The target is glycerol dehydratase from Eubacteriales, and the sequence used here may represent just one domain of it. Its binding site combines a helix face with neighboring strands and loops. The binder is a nanobody.

Target sequence: MENQRKVSIMIYINENIKDLRKIEEVTYGIEEEGIPYTIVRSKEKLLVDLATLASMESKLDVGIGIDENFNAALYYAKLPEDYLLFKRELTYRLEDARTLGANAACMVKGVPFKMEGGSQ

Starting nanobody: QVQLQESGGGLVQAGGSLRLSCAASGRTDGVYAMAWFRQTPGKEREFVAAILWSSGRTLYADSVKGRLTISRGNAKNTVSLQMNVLKPDDTAVYYCAAFKERGDRVRIYWGQGTQVTVSS

This is the structural model for those sequences.
């Protein structure tokens, strides 16, 4: 049972992740936009579970989930009709991790995304 | 699509208890989480509690911890919200929500809501 929501972007990573370089790049993307973040290691394996937990624990309503294969999802829990879940594979380029972090912060600030290459 | 039916709302004295129930029907494949939200007039819906279907993991808003409990119901695709030690501030329309993964997006389906009124 979770005790307290945080005034930060929440980043839930699967506990089996060993290589933190991509996680660090996500955090650098967030830091560039001046938004606080918190990293949580989690037993959850499913990407949507990680991202949903992250978003629901965030007082900023923005969460990032990263599974053990470095698939990542950015979730914005703004109600009532729409929410966005952007999935991104972080396996090849550190820049993709950096952009994901920056986009999470942009969601908090209500400004346009820094999209590269489109995800759709 | 997913249809949600809430039940169990009503009028109760402060300090009392209610149990809300919600059943999901229709195209429920891909539903991975269910939740309760509430709304008072003039305010945005606020998160109350969620349960992840696969793991059973629960998450609560700070304002309801220790008083409200979300659980799976006995029937398939059913969740309950046990509400104890109710306060006038808990007065709201309570909405059941189902979170369904569809490609790169999560879609939230909403019930019509059930009124909970706590008299002082």
């Amino acid at each position: 049972m979770e005790n307290q929501r945080k005034v930060s972007i929440m980043i839930y990573i699967n506990e089996n992740i060993k290589d933190l370089r991509k996680i660090e790049e996500v955090t650098y993307g967030i830091e560039e936009e001046g938004i606080p973040y918190t990293i949580v290691r989690s037993k959850e394996k499913l990407l949507v579970d990680l991202a949903t937990l992250a978003s629901m624990e965030s007082k900023l309503d923005v969460g990032i989930g990263i599974d053990e294969n470095f698939n990542a999802a950015l979730y914005y829990a703004k109600l009532p009709e729409d929410y966005l879940l952007f999935k991104r594979e972080l396996t090849y380029r550190l820049e993709d991790a950096r952009t994901l972090g920056a986009n999470a912060a942009c969601m908090v600030k209500g400004v346009p995304f820094k999209m590269e290459g489109g995800s759709q | 699509q997913v249809q949600l039916q809430e039940s169990g709302g009503g009028l109760v004295q402060a300090g009392g208890s209610l149990r809300l129930s919600c059943a999901a029907s229709g195209r429920t494949d891909g539903v991975y989480a269910m939740a309760w939200f509430r709304q008072t007039p003039g305010k945005e819906r606020e998160f109350v509690a969620a349960i992840l279907w696969s793991s059973g993991r629960t998450l609560y808003a700070d304002s309801v911890k220790g008083r409200l409990t979300i659980s799976r119901g006995n029937a398939k695709n059913t969740v309950s919200l046990q509400m104890n030690v109710l306060k006038p501030d808990d007065t709201a329309v309570y909405y059941c929500a189902a979170f369904k993964e569809r490609g790169d997006r999560v879609r939230i389906y909403w019930g019509q809501g059930t009124q909970v009124t706590v008299s002082s």

Numbering is sequential along each chain and follows no antibody scheme. The target helix presents V48, D49, T52, L53, M56 and E57. The site also includes loop residues E44 and L46 and a strand-and-loop region running from Y75 to K87. Every structure here is predicted, and all binding outcomes are inferred from those models without any measurement.

Each step mutates the parent, the best design so far. In the first, Y32->H in CDR1 is predicted to impair binding. The tyrosine lies against target V48 and T52 and hydrogen-bonds to T52, whereas the variant cannot be placed reliably on the target. The smaller histidine ring may be unable to supply both packing and hydrogen bond.

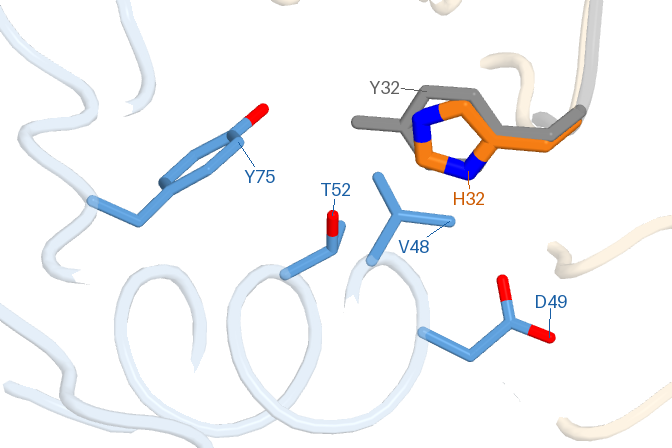
Y32->H beside target V48, D49, T52 and Y75, with the old side chain in gray, the new one in orange and target residues in blue. Only one of the repeated predictions is pictured each time, with dashes for its possible hydrogen bonds; the text follows the consensus of the predictions, so the two can differ.

The double mutant Y32->L/F99->H is predicted to bind far worse. It removes the tyrosine along with a CDR3 phenylalanine that rests on target M56, and no dependable complex emerges. Two contacts with the helix are disturbed together, so their shares of the loss cannot be separated.

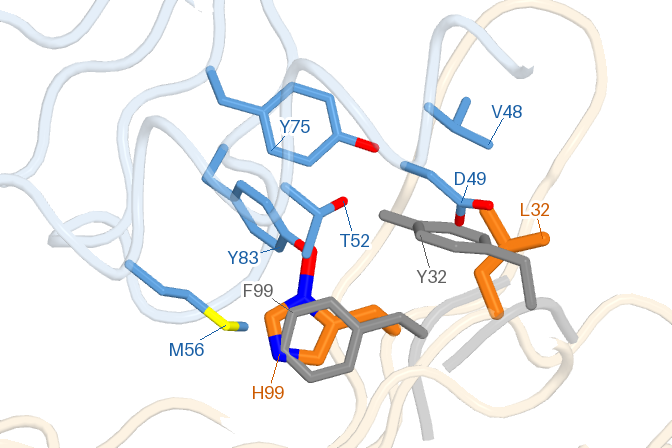
Y32->L/F99->H, with target V48, T52, M56 and Y75.

L52->R, in CDR2, is predicted to impair binding severely. The leucine packs against target D49 and L53. An arginine might seem a natural partner for the aspartate, but the variant has no well-defined binding mode. The position probably needs a nonpolar side chain of the proper shape more than a complementary charge.

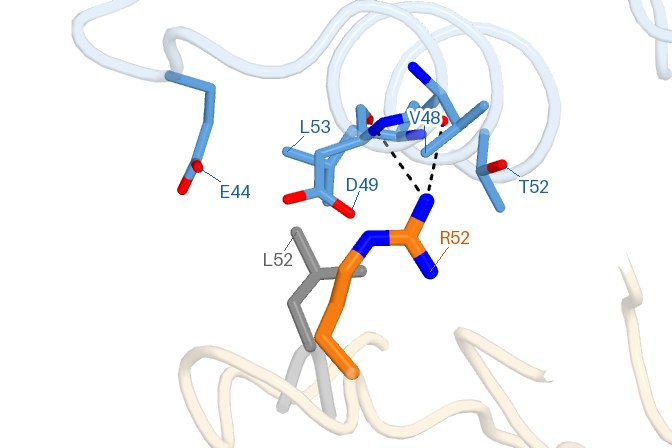
L52->R among target E44, V48, D49, T52 and L53.

With Y32->R/R107->S, the nanobody is predicted to bind worse, and its placement becomes uncertain. Binder R107 has no consistent target contact in the parent. Losing the tyrosine's hold on target V48 and T52 is therefore the likelier cause, although this step does not isolate it.

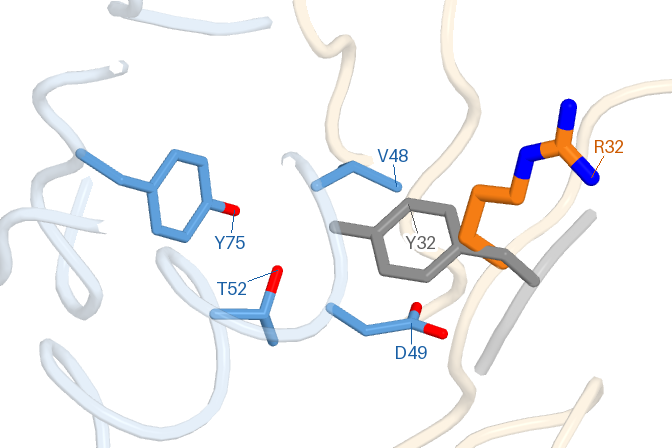
Y32->R next to target V48, D49, T52 and Y75.

G103->R, in CDR3, leaves predicted binding about the same. Both residues hydrogen-bond to target K87 through the binder's backbone, an interaction that needs no particular side chain. Elsewhere, binder F37 loses its packing against target L79, as does binder V106 against target Y83, at no evident net cost. The mutation is not kept.

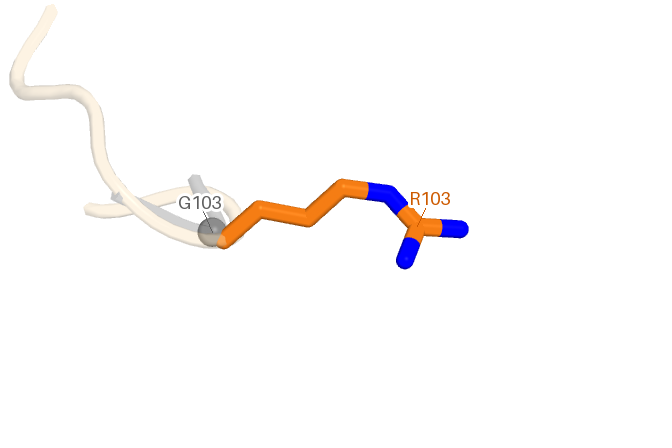
G103->R in close-up, with no target residue near enough to be drawn.

Predicted binding is essentially unchanged by G103->K. The backbone hydrogen bond to target K87 gives way to a glancing contact, and binder W110 no longer rests on target L79. Neither interaction appears decisive. The starting design remains the parent.

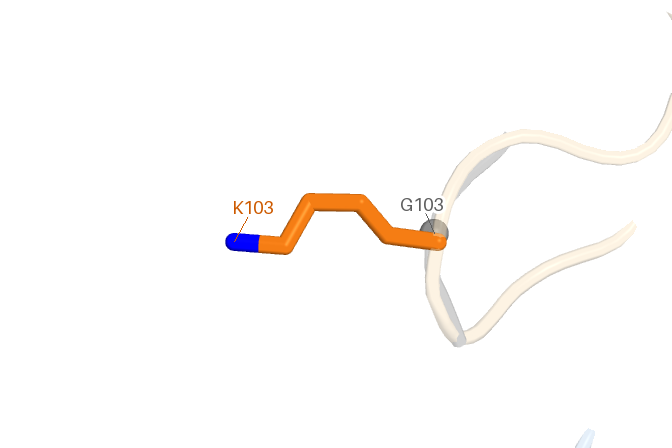
G103->K in close-up, with no target residue within drawing range.

The R57->N/D104->F variant is predicted to bind about as well as the parent. The arginine forms a salt bridge with target E44 and packs against target L53, while asparagine offers only a hydrogen bond to E44. Binder position 104 goes from grazing target L85, F86 and K87 to a backbone-to-backbone hydrogen bond with L85. Loss and gain may cancel, or both may be small. Neither mutation is retained.

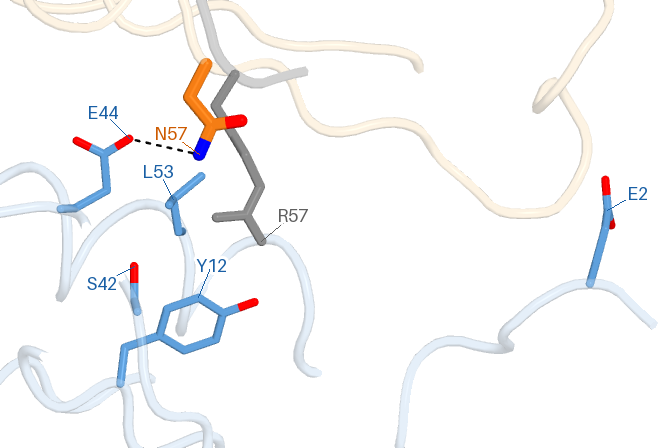
R57->N, with target Y12, S42, E44 and L53.

F99->L is predicted to improve binding. The phenylalanine lies against target M56, whereas the leucine in this model packs against target Y75. A smaller, more flexible hydrophobic side chain may fit more easily between helix and strand. The contacts do not fully explain the gain, because binder F37 and W110 lose their packing with target L79, and binder V106 with target L85. This variant becomes the parent.

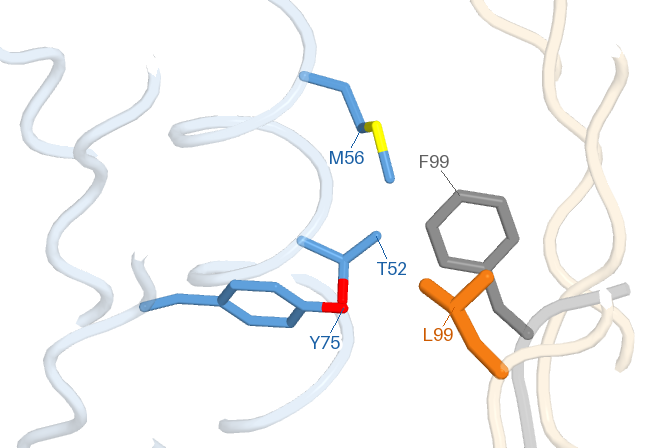
F99->L beside target T52, M56 and Y75.

Adding S55->A in CDR2 gives a design predicted to bind worse. In this parent the serine only brushes target E44, and alanine does the same, so the contacts offer little explanation. The serine does hydrogen-bond to E44 in the starting model, which suggests that its hydroxyl is useful near the carboxylate. Serine stays.

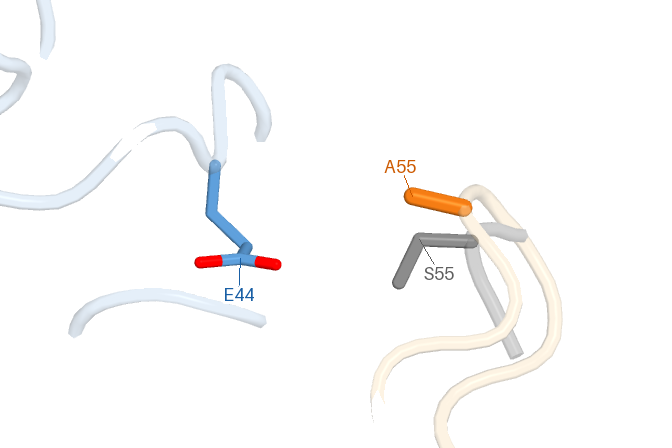
S55->A next to target E44.

L99->R/V106->I is predicted to impair binding greatly. In the parent, both residues pack against target Y75, and the valine also meets target L84. The variant has no trustworthy docked arrangement. Placing a charge in this nonpolar cluster is a plausible cause, although the extra bulk of isoleucine could contribute.

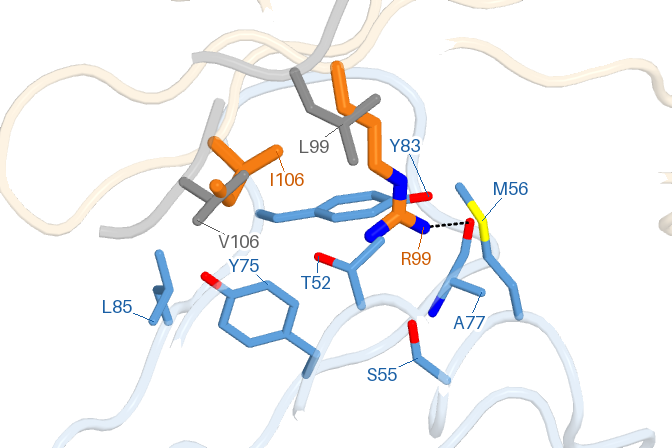
L99->R/V106->I among target T52, M56, Y75, Y83 and L85.

A nanobody carrying Y32->I/L99->D is predicted to bind much worse, and its position on the target is unresolved. Isoleucine cannot reproduce the tyrosine's hydrogen bond to target T52. Aspartate puts a carboxylate, which is costly to strip of water, where leucine meets target Y75. Either change could be responsible.

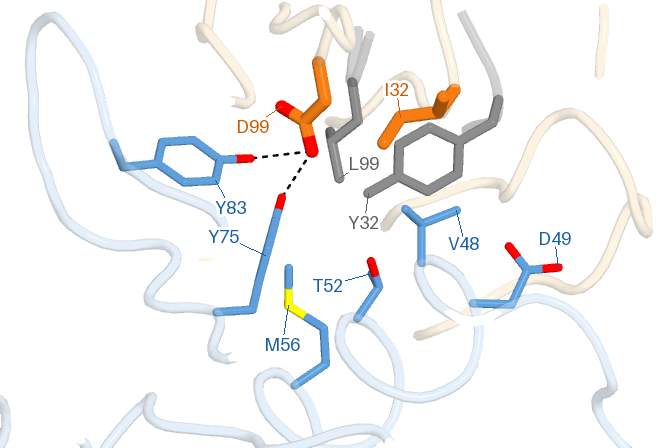
Y32->I/L99->D, with target V48, T52, M56 and Y75.

The single mutation S54->P is predicted to impair binding sharply. The serine makes only marginal contact with target L46 and D49, yet the variant yields no convincing complex. Since there is so little contact to lose, the cause may lie in the backbone: proline restricts its angles and removes an amide hydrogen, which could reshape CDR2.

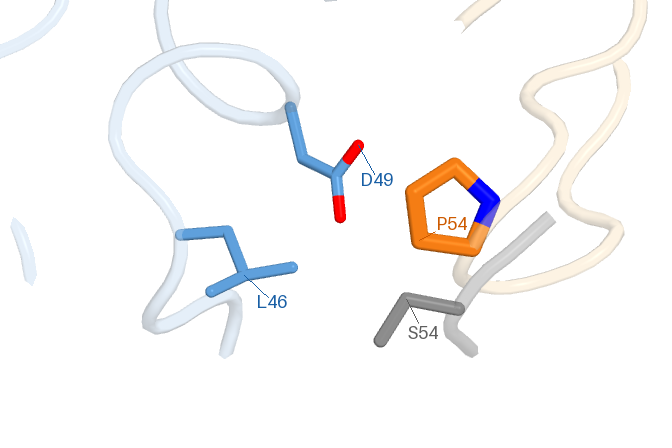
S54->P near target L46 and D49.

For L59->R/L99->H, the prediction is far worse binding. Binder L59 covers target L53 and M56, and binder L99 sits against target Y75. The mutant cannot be positioned with any certainty, plausibly because more polar side chains now face both hydrophobic patches.

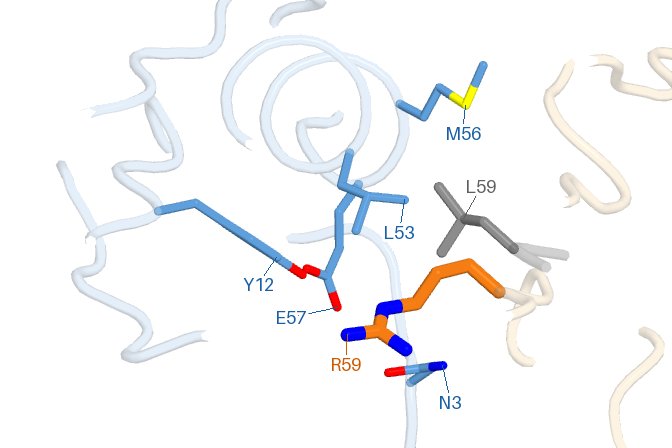
L59->R beside target Y12, L53, M56 and E57.

L52->V/R105->K is predicted to make binding much worse, conservative as both mutations are. The leucine packs against target D49 and L53, while the arginine merely skims target Y83, L84 and L85. The variant's contacts cannot be read reliably. The shorter, beta-branched valine may fail to reach the helix, but an effect of the lysine is not excluded.

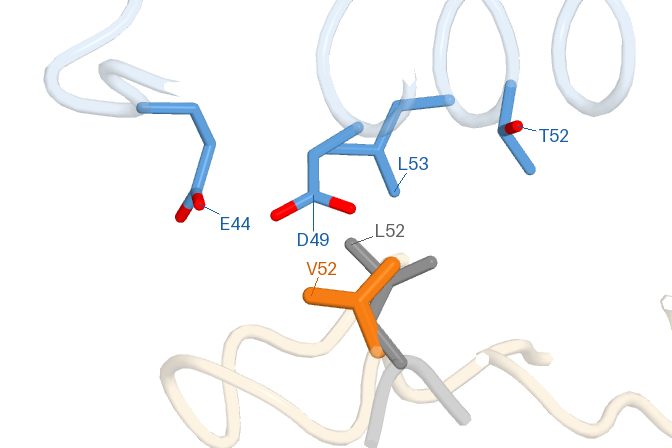
L52->V, with target E44, D49, T52 and L53.

With S55->P, the design is predicted to bind far worse. A light touch on target E44 is replaced by an ill-defined interface. The penalty exceeds that of alanine at the same position, suggesting that proline distorts the loop in addition to removing the hydroxyl.

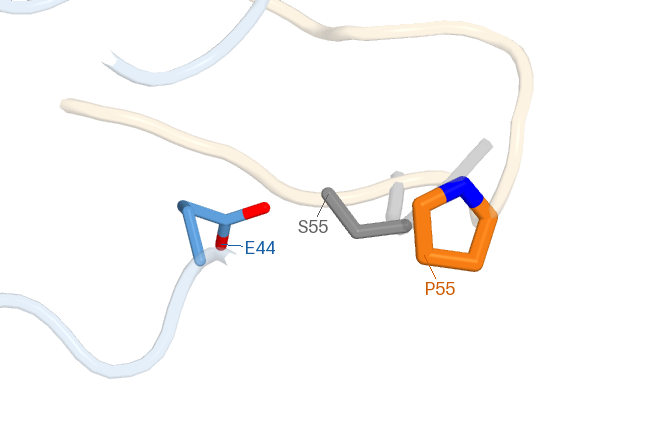
S55->P next to target E44.

Y32->F/I108->L is predicted to impair binding severely, leaving no credible model of the complex. Phenylalanine keeps the ring that lies on target V48 and T52 but lacks a hydroxyl for hydrogen bonding. Binder I108 has only faint contact with target E81 and D82. The missing hydroxyl is thus the more obvious suspect, though the leucine could also alter CDR3.

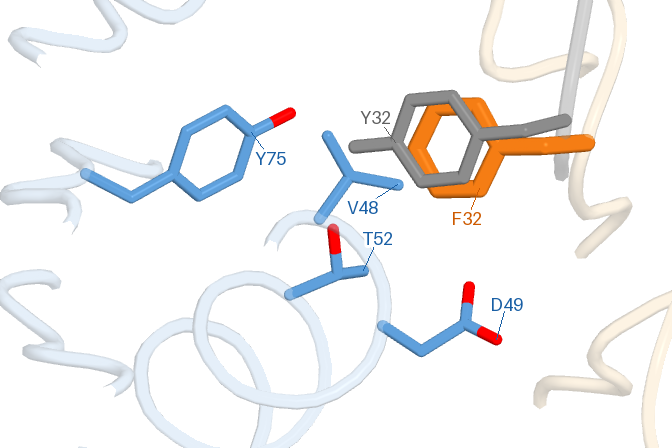
Y32->F beside target V48, D49, T52 and Y75.

S54->R/R57->S is predicted to improve binding. Where serine 54 scarcely reaches the target, arginine packs against target L46 and forms a salt bridge with target D49. Binder position 57 gives up its salt bridge to target E44 and its packing against target L53, but serine still hydrogen-bonds to E44. Binder L52 also gains packing against E44. Moving the positive charge along CDR2 appears to let the loop form polar bonds with both acidic residues. Neither mutation is tested alone, and they are carried forward together.

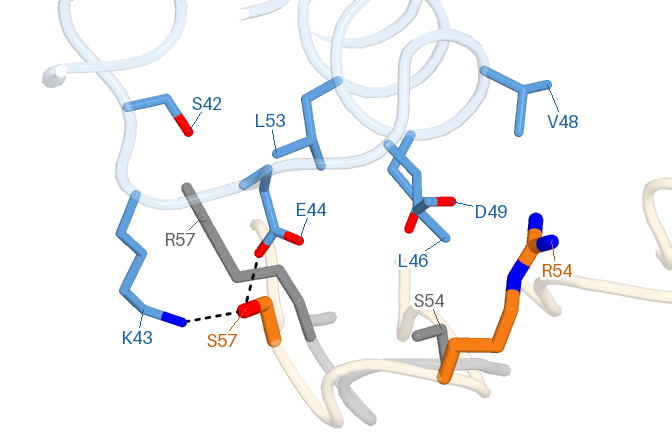
S54->R/R57->S among target E44, L46, D49 and L53.

The best design overall carries S54->R/R57->S/F99->L. It is predicted to bind far better than the starting nanobody, and its interface is modelled with moderate confidence.

Final nanobody: QVQLQESGGGLVQAGGSLRLSCAASGRTDGVYAMAWFRQTPGKEREFVAAILWRSGSTLYADSVKGRLTISRGNAKNTVSLQMNVLKPDDTAVYYCAALKERGDRVRIYWGQGTQVTVSS

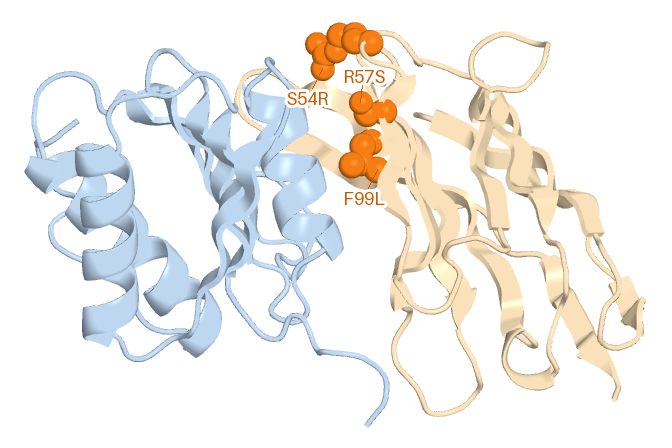
The whole final complex, with the target in pale blue, the binder in pale orange and the side chains of S54->R/R57->S/F99->L as orange spheres.

The predictions favor a binder that covers the target helix with well-fitted hydrophobic side chains. In the final model, binder L52 and L59 meet target L53, while binder F37, F47, L59 and L99 gather around target M56. Leucine is preferred to phenylalanine at position 99, although its target partner varies between Y75 and M56 across models. Binder position 32 favors tyrosine, which combines packing with a hydrogen bond to target T52. Nearby, binder V106 packs against target Y75 and L84, and binder D104 pairs with target K87.

At the acidic edge of the site, the favored CDR2 has arginine at 54 for target D49 and serines at 55 and 57 for target E44. The predictions argue against replacing binder Y32 or L52 and against proline at 54 or 55. Charged or polar residues at binder positions 59 and 99 also look best avoided, though that evidence comes only from paired mutations. Extra positive charge at binder position 103 is tolerated but brings no predicted gain.